Q: The target, a VOC domain-containing protein from leotiomyceta, has this sequence: MTGSNNAPRINLVRIAHVFYSHQDITKAHEFLLDFGFQEVKRVGKDIYYRGTSSQPFVYCARHGKKDVFGGAAFVVESEADLVAAQELPGATEIYNLNHAPGGGRCVTFHDPVDGFPFHLVYGQTPYADEKAFPQLDFNFPTEKHRPGNETQRLQKGK

The starting minibinder is: MKKVISLILELAFGGEDKPNSKMSLEYFPTKDRSVLKFSFRSGGYDIEIYLIKDKDGNSEFKIKIN

Structure prediction before any mutation:
């Protein structure tokens, strides 16, 4: 048992994605494309979008009855952070993101003031560039790219 | 509450490009109150945002800058 002064610290890596409900989903879609996002997947009333990073999605737009912010998700550093997150206020048990791009595991909790939803995720599969280059860069290695995760990409699209 | 949530997200987003930036959260449920604490360290600052609800249902937000 830990006391209040020794509460487990959950380490956050970055923002993963956000959820928004939109009454006018068509206008939301047009806005998100104009902003620079790309549609990745549609599941029921949900449309998932990616930016330019390796995040599998950064925005989920749901067709709903009114415009509502549906919460923000953070990537946690380890699976142990998800286990600890189950003690957060209003927390769910760990569950799978079966229908979302990249999958992964998640705990949803709610802030103690207004019940605002936050999500903590771990184990998402990063987005992979589907445009494959030849495996070998025989002629001009500096002009051809291999698929891989070891190089840094431009991250401005978040 | 929207302003506090927006600040949390802006600090989290702004730290992504910084080496040595760190984020964490902690939860302190006591008999008298419930405290959710977000911590952001980046560059030369250390910012803590507290979301607090007491046993009577009253709410408070605190921001601490070091």
């Amino acid at each position: 048992m830990t006391g209040s002064n020794n509460a487990p610290r959950i380490n956050l890596v970055r923002i993963a994605h956000v959820f928004y409900s939109h009454q006018d989903i068509t206008k939301a879609h047009e806005f998100l494309l104009d902003f620079g996002f790309q549609e990745v997947k549609r599941v029921g009333k949900d449309i998932y979008y990616r930016g330019t990073s390796s995040q599998p999605f950064v925005y989920c737009a749901r067709h709903g009855k009114k415009d509502v912010f549906g919460g923000a998700a953070f990537v946690v550093e380890s699976e142990a952070d998800l286990v600890a997150a189950q003690e957060l206020p209003g927390a769910t048990e760990i569950y799978n993101l079966n229908h979302a791009p990249g999958g992964g595991r998640c705990v949803t909790f709610h802030d103690p003031v207004d019940g605002f939803p936050f999500h903590l995720v771990y184990g998402q599969t990063p987005y992979a560039d589907e445009k494959a280059f030849p495996q070998l860069d025989f002629n001009f290695p500096t002009e051809k790219h291999r698929p891989g995760n070891e190089t840094q990409r431009l991250q401005k699209g978040k | 509450m929207k302003k506090v949530i927006s600040l949390i997200l802006e600090l989290a987003f702004g730290g992504e490009d910084k080496p040595n930036s760190k984020m964490s959260l902690e939860y302190f449920p006591t008999k008298d109150r419930s405290v959710l604490k977000f911590s952001f360290r980046s560059g030369g600052y250390d910012i803590e945002i507290y979301l607090i609800k007491d046993k009577d249902g009253n709410s408070e937000f605190k921001i601490k800058i070091n």

Where do they meet?

A: These structures and outcomes are all computed, with no experiment behind them. The binder's first strand pairs with the backbone of target Ile10 and Leu12. Its helix covers target Ile15, Phe69, Ala72, Phe74, Phe116 and Phe118, while its other strands reach target Phe109 and the Pro112–Val113 loop.

Q: What does glycine in place of the binder's Met1 do?

A: The mutant ranks far worse. Methionine rests against target Asp114, which glycine only grazes. The pose shifts, and the helix loses contacts with target Arg14, Ala72 and Phe74.

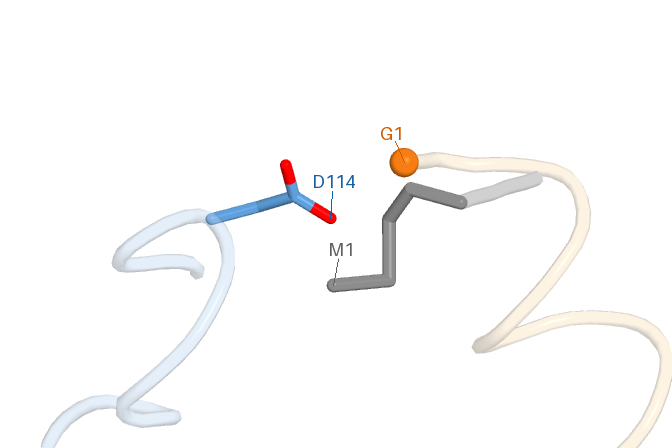
Glycine in place of Met1 near target Asp114, with old side chains gray, new ones orange and target residues blue. Throughout, dashed lines are the polar contacts of just the one model drawn; the text goes by what most predictions agree on, which may be fewer bonds.

Q: What about tyrosine in place of Ile5, valine in place of Ala12, isoleucine in place of Ser34 and proline in place of Ile52?

A: Predicted binding is greatly reduced, and the binder cannot be placed reliably. Ile5 and Ala12 face hydrophobic target residues, so crowding is plausible, but proline could also disrupt its strand.

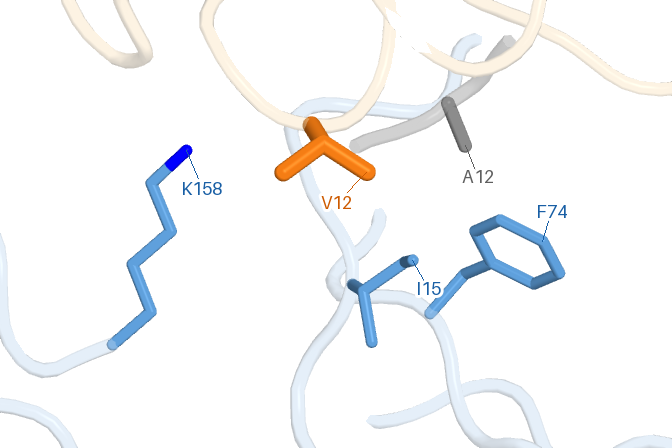
Valine in place of Ala12, with target Ile15 and Phe74.

Q: And glutamate in place of Met23?

A: It ranks far worse, with no dependable pose. Met23 hydrogen-bonds backbone to backbone with target Leu12 and lies against Leu12, Val13 and Arg14. A charge is probably costly on this partly greasy surface.

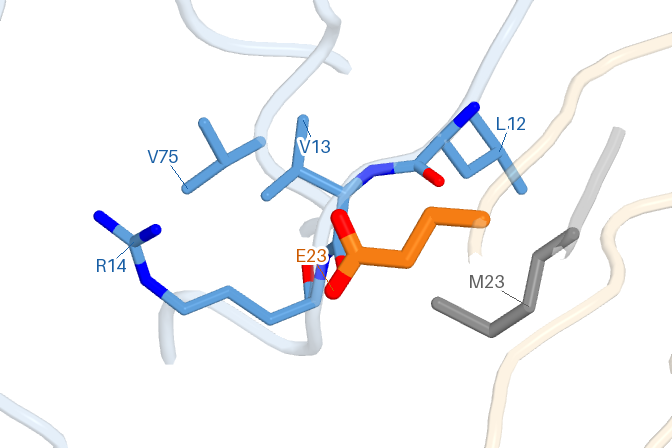
Glutamate in place of Met23, with target Leu12, Val13 and Arg14.

Q: How does isoleucine in place of Ala12 fare?

A: This is a much poorer predicted binder, its position uncertain. Alanine nestles against target Ile15 and Phe74, apparently with little room for a branched side chain.

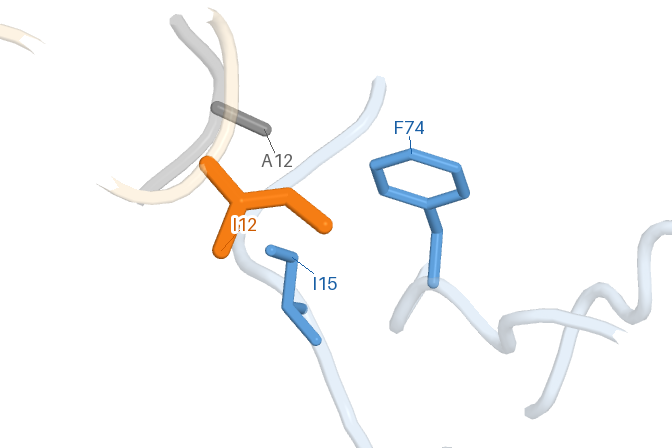
Isoleucine in place of Ala12, with target Ile15 and Phe74.

Q: Methionine in place of Lys53?

A: That ranks far worse and yields no trustworthy pose. Lysine touches target Pro112 and hydrogen-bonds to the Val113 backbone. Methionine lacks the amino group, though these contacts may not explain so large a drop.

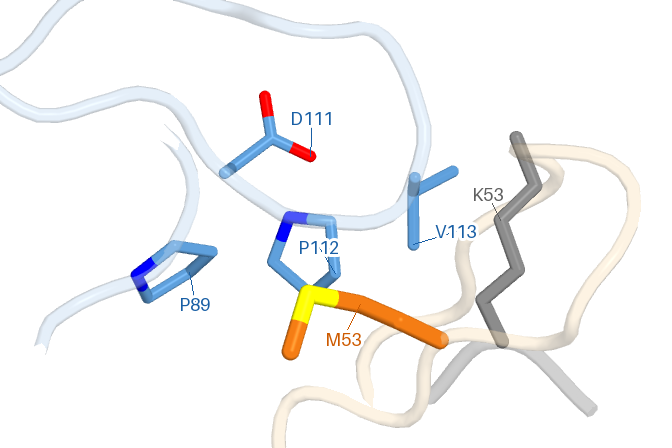
Methionine in place of Lys53, with target Pro112 and Val113.

Q: What happens with valine in place of Pro29?

A: Predicted binding is improved, making this the incumbent, the best design so far. Proline has no consistent target contact, whereas valine meets target Pro89 and generally suits a strand better. Nearby, binder Tyr27 gains target Phe109, though the helix loses some contacts.

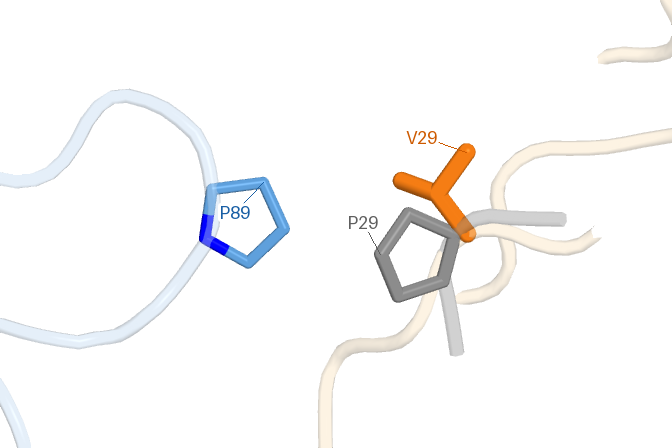
Valine in place of Pro29, with target Pro89.

Q: On that incumbent, what about methionine in place of Lys3?

A: The mutant ranks worse. Neither residue touches the target consistently, so the contacts leave this unexplained.

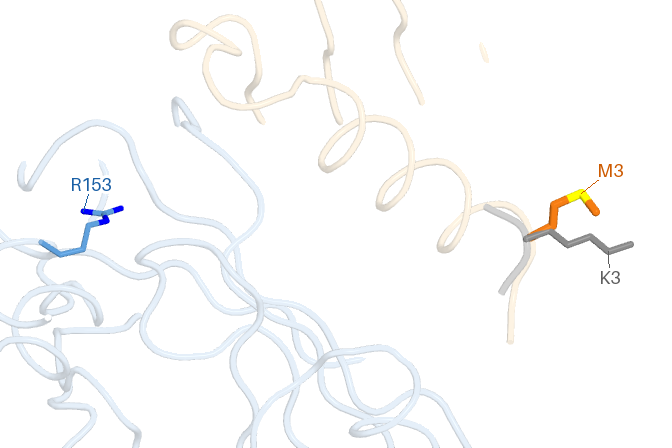
Methionine in place of Lys3, with target Arg153.

Q: Take methionine in place of Ile8, glutamine in place of Leu25 and alanine in place of Phe61.

A: Predicted binding is sharply reduced, with no reliable placement. Leu25 sits among target Ile10, Leu12 and Phe109, where a polar amide seems ill suited. Phe61's ring, which meets target Val113, also goes, so the cause is not isolated.

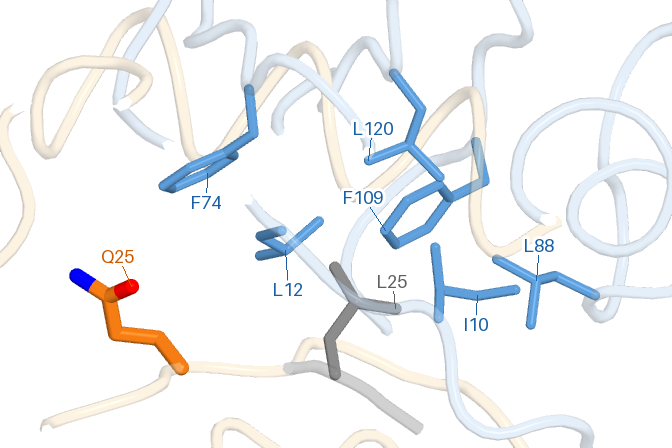
Glutamine in place of Leu25, with target Ile10, Leu12 and Phe109.

Q: How about proline in place of Val4, tyrosine in place of Ser6, valine in place of Leu9 and glutamine in place of Glu26?

A: Together they rank far worse. The pose shifts, and although tyrosine reaches target Phe69, valine loses leucine's contact with target Ile15. Glutamine hydrogen-bonds to target Arg9 where glutamate forms a salt bridge. Proline may also distort the helix.

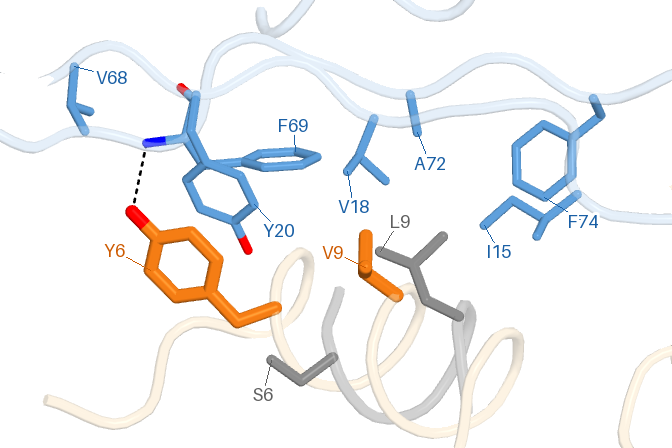
Valine in place of Leu9 and tyrosine in place of Ser6, with target Ile15 and Phe69.

Q: And histidine in place of Phe13, aspartate in place of Glu26 and lysine in place of Ile63?

A: Predicted binding is essentially unchanged, so the incumbent stays. Aspartate still touches target Arg9 without the salt bridge, suggesting that bridge is dispensable. The other positions have little or no target contact.

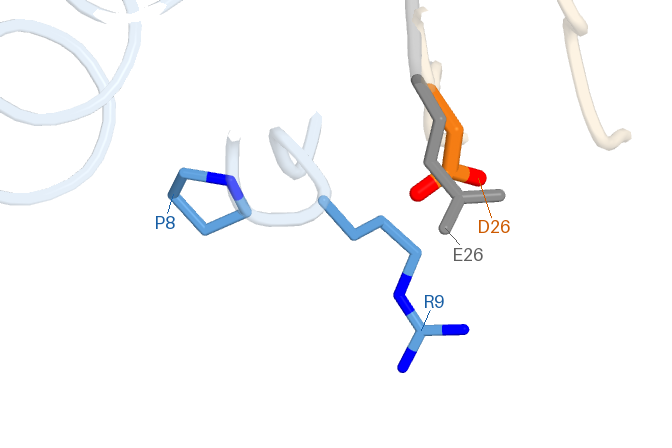
Aspartate in place of Glu26, with target Pro8 and Arg9.

Q: What does glycine in place of Met1 do on this incumbent?

A: It makes a poorer predicted binder. Methionine here lies against target Asp114 and Phe116, and glycine holds neither.

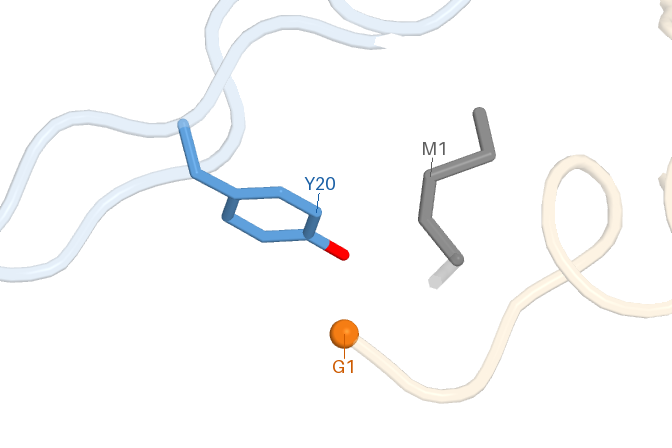
Glycine in place of Met1, with target Tyr20.

Q: Consider leucine in place of Phe13, glutamine in place of Glu16, glutamine in place of Glu26 and serine in place of Glu60.

A: This mutant ranks better and becomes the incumbent. Gln26 trades the salt bridge for hydrogen bonds to target Arg9 and the Ala7 backbone. Gln16 keeps glutamate's hydrogen bond to the target Ile15 backbone, while Leu13 and Ser60 only brush the target. No single mutation can take the credit.

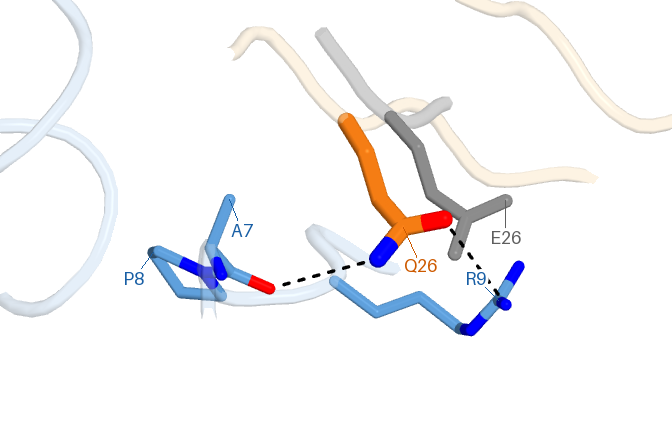
Glutamine in place of Glu26, with target Ala7 and Arg9.

Q: What follows from phenylalanine in place of Leu25, alanine in place of Val29, isoleucine in place of Phe38 and asparagine in place of Ser39?

A: Predicted binding is greatly reduced. Phe25 keeps its backbone pairing and reaches target Phe74, Phe118 and Leu120. However, Ile38 loses the ring's contacts with target Phe74 and Phe118, and Ala29 hardly reaches target Pro89. Those losses may outweigh the gain.

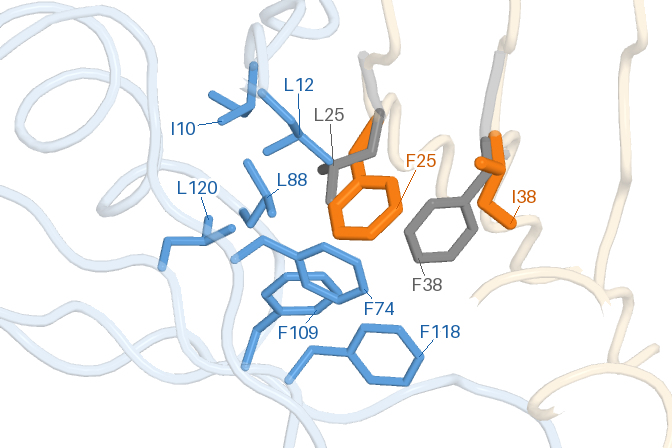
Phenylalanine in place of Leu25 and isoleucine in place of Phe38, with target Phe74, Phe109 and Phe118.

Q: What about tyrosine in place of Gly15, isoleucine in place of Phe28 and isoleucine in place of Leu51?

A: The result is a better predicted binder and the new incumbent. Ile51 settles against target Pro112 and Val113, which leucine only skims, and binder Leu9 gains target Phe69 and Phe74. Ile28 loosens the contact with target Ala7. Tyr15 makes no lasting target contact but may steady the helix. Binder Lys53 loses its hydrogen bond, which therefore seems inessential.

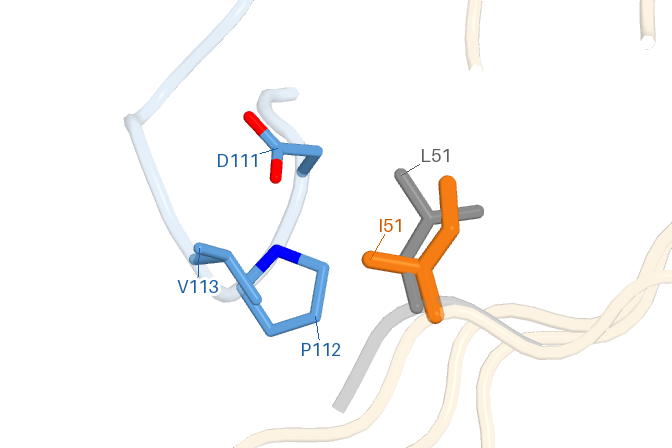
Isoleucine in place of Leu51, with target Pro112 and Val113.

Q: Suppose glycine in place of Met1 comes with leucine in place of Lys2 and threonine in place of Ser39?

A: It ranks about level, and the incumbent stands. Gly1 loses methionine's packing against target Val113 and Asp114 but makes a backbone hydrogen bond to Asp114. Leu2 newly meets target Phe69 and Phe116, perhaps compensating. Thr39, like serine, just brushes target Arg9.

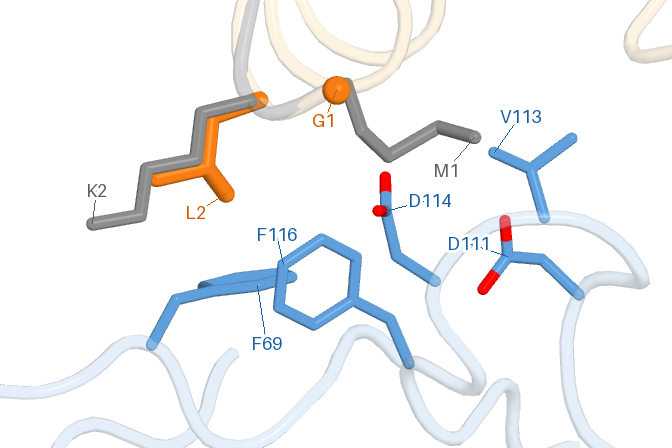
Glycine in place of Met1 and leucine in place of Lys2, with target Phe69, Asp114 and Phe116.

Q: And methionine in place of Ile5, methionine in place of Leu9, valine in place of Phe38 and leucine in place of Ser59?

A: The mutant ranks far worse. It adopts a different pose, with the methionines leaving the patch around target Phe69 for target Tyr20, Phe31, Phe35 and Tyr59. Val38 keeps target Phe74 but loses Leu12 and Phe118. Hydrophobic character alone seems insufficient without matching shape.

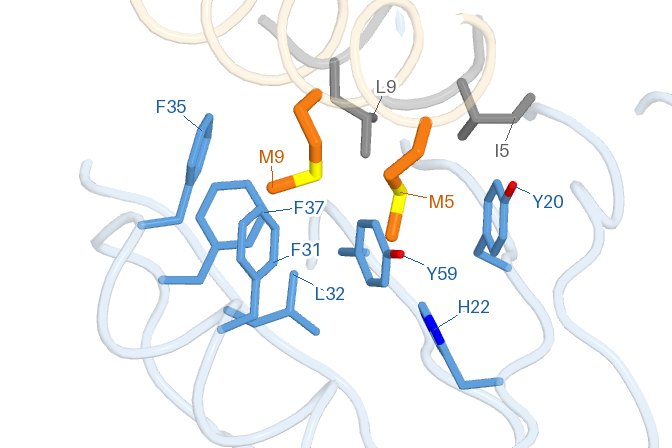
Methionines in place of Leu9 and Ile5, with target Tyr20, Phe31, Phe35 and Tyr59.

Q: How about valine in place of Ile5, glycine in place of Ser24, lysine in place of Ile51 and arginine in place of Lys53?

A: Predicted binding is much reduced. Lys51 forms salt bridges with target Asp111 and Asp114, and Arg53 hydrogen-bonds to the target Val113 backbone. Yet the pose shifts, binder positions 5 and 9 leave their hydrophobic patch, and Gly24 loses serine's hydrogen bond to target Arg9.

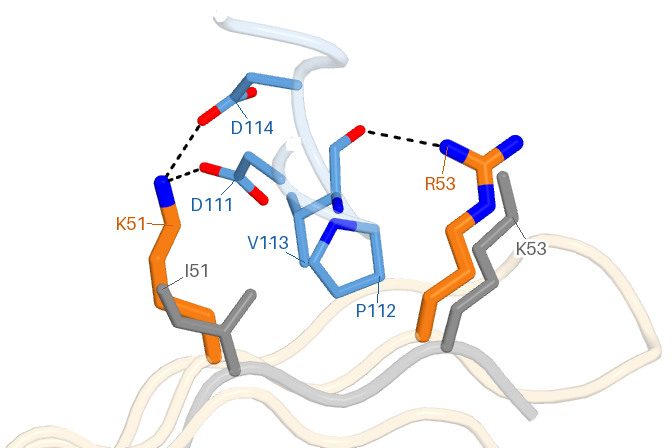
Lysine in place of Ile51 and arginine in place of Lys53, with target Asp111, Val113 and Asp114.

Q: What does histidine in place of Phe61 do?

A: Predicted binding is effectively unchanged, and the incumbent remains. In this design neither ring stays in contact with the target.

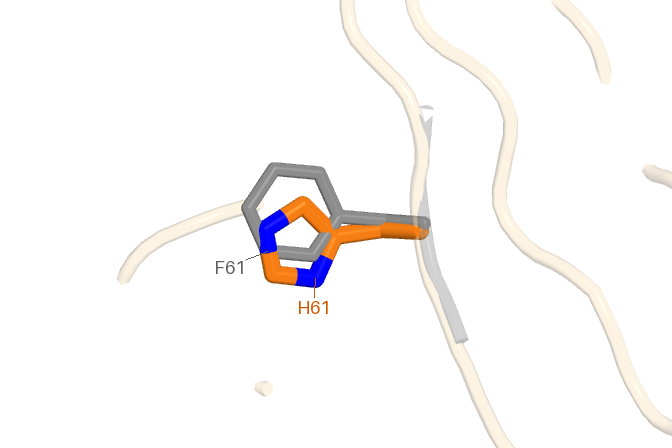
Histidine in place of Phe61, with no target residue close enough to draw.

Q: Which design is best overall?

A: The incumbent, which ranks far better than the start and has a confidently predicted interface. It carries Leu13, Tyr15, Gln16, Gln26, Ile28, Val29, Ile51 and Ser60: MKKVISLILELALGYQDKPNSKMSLQYIVTKDRSVLKFSFRSGGYDIEIYIIKDKDGNSSFKIKIN

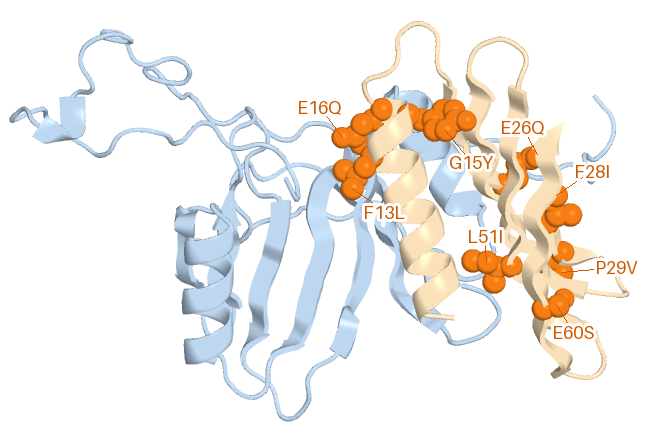
The final complex, target pale blue and binder pale orange, with side chains that differ from the start as orange spheres.

Q: What does this target want from a binder?

A: The predictions favor a strand paired with target Ile10 and Leu12, carrying hydrophobic Met23 and Leu25, with valine at binder position 29 against target Pro89. Binder Ile5, Leu9 and aromatic Phe38 cover the hydrophobic patch around target Phe69, Phe74 and Phe118, while Ala12 stays small beside target Ile15. Binder Leu36, Ile51 and Lys53 meet the target's Pro112 loop, and neutral hydrogen bonding from binder Ser24 and Gln26 suits target Arg9. Several of these preferences rest on combined mutations and are tentative.

The predictions argue against a charge at binder position 23, bulk at 12, methionine at 3 or 53, and removing the Met1 side chain without a nearby hydrophobic substitute.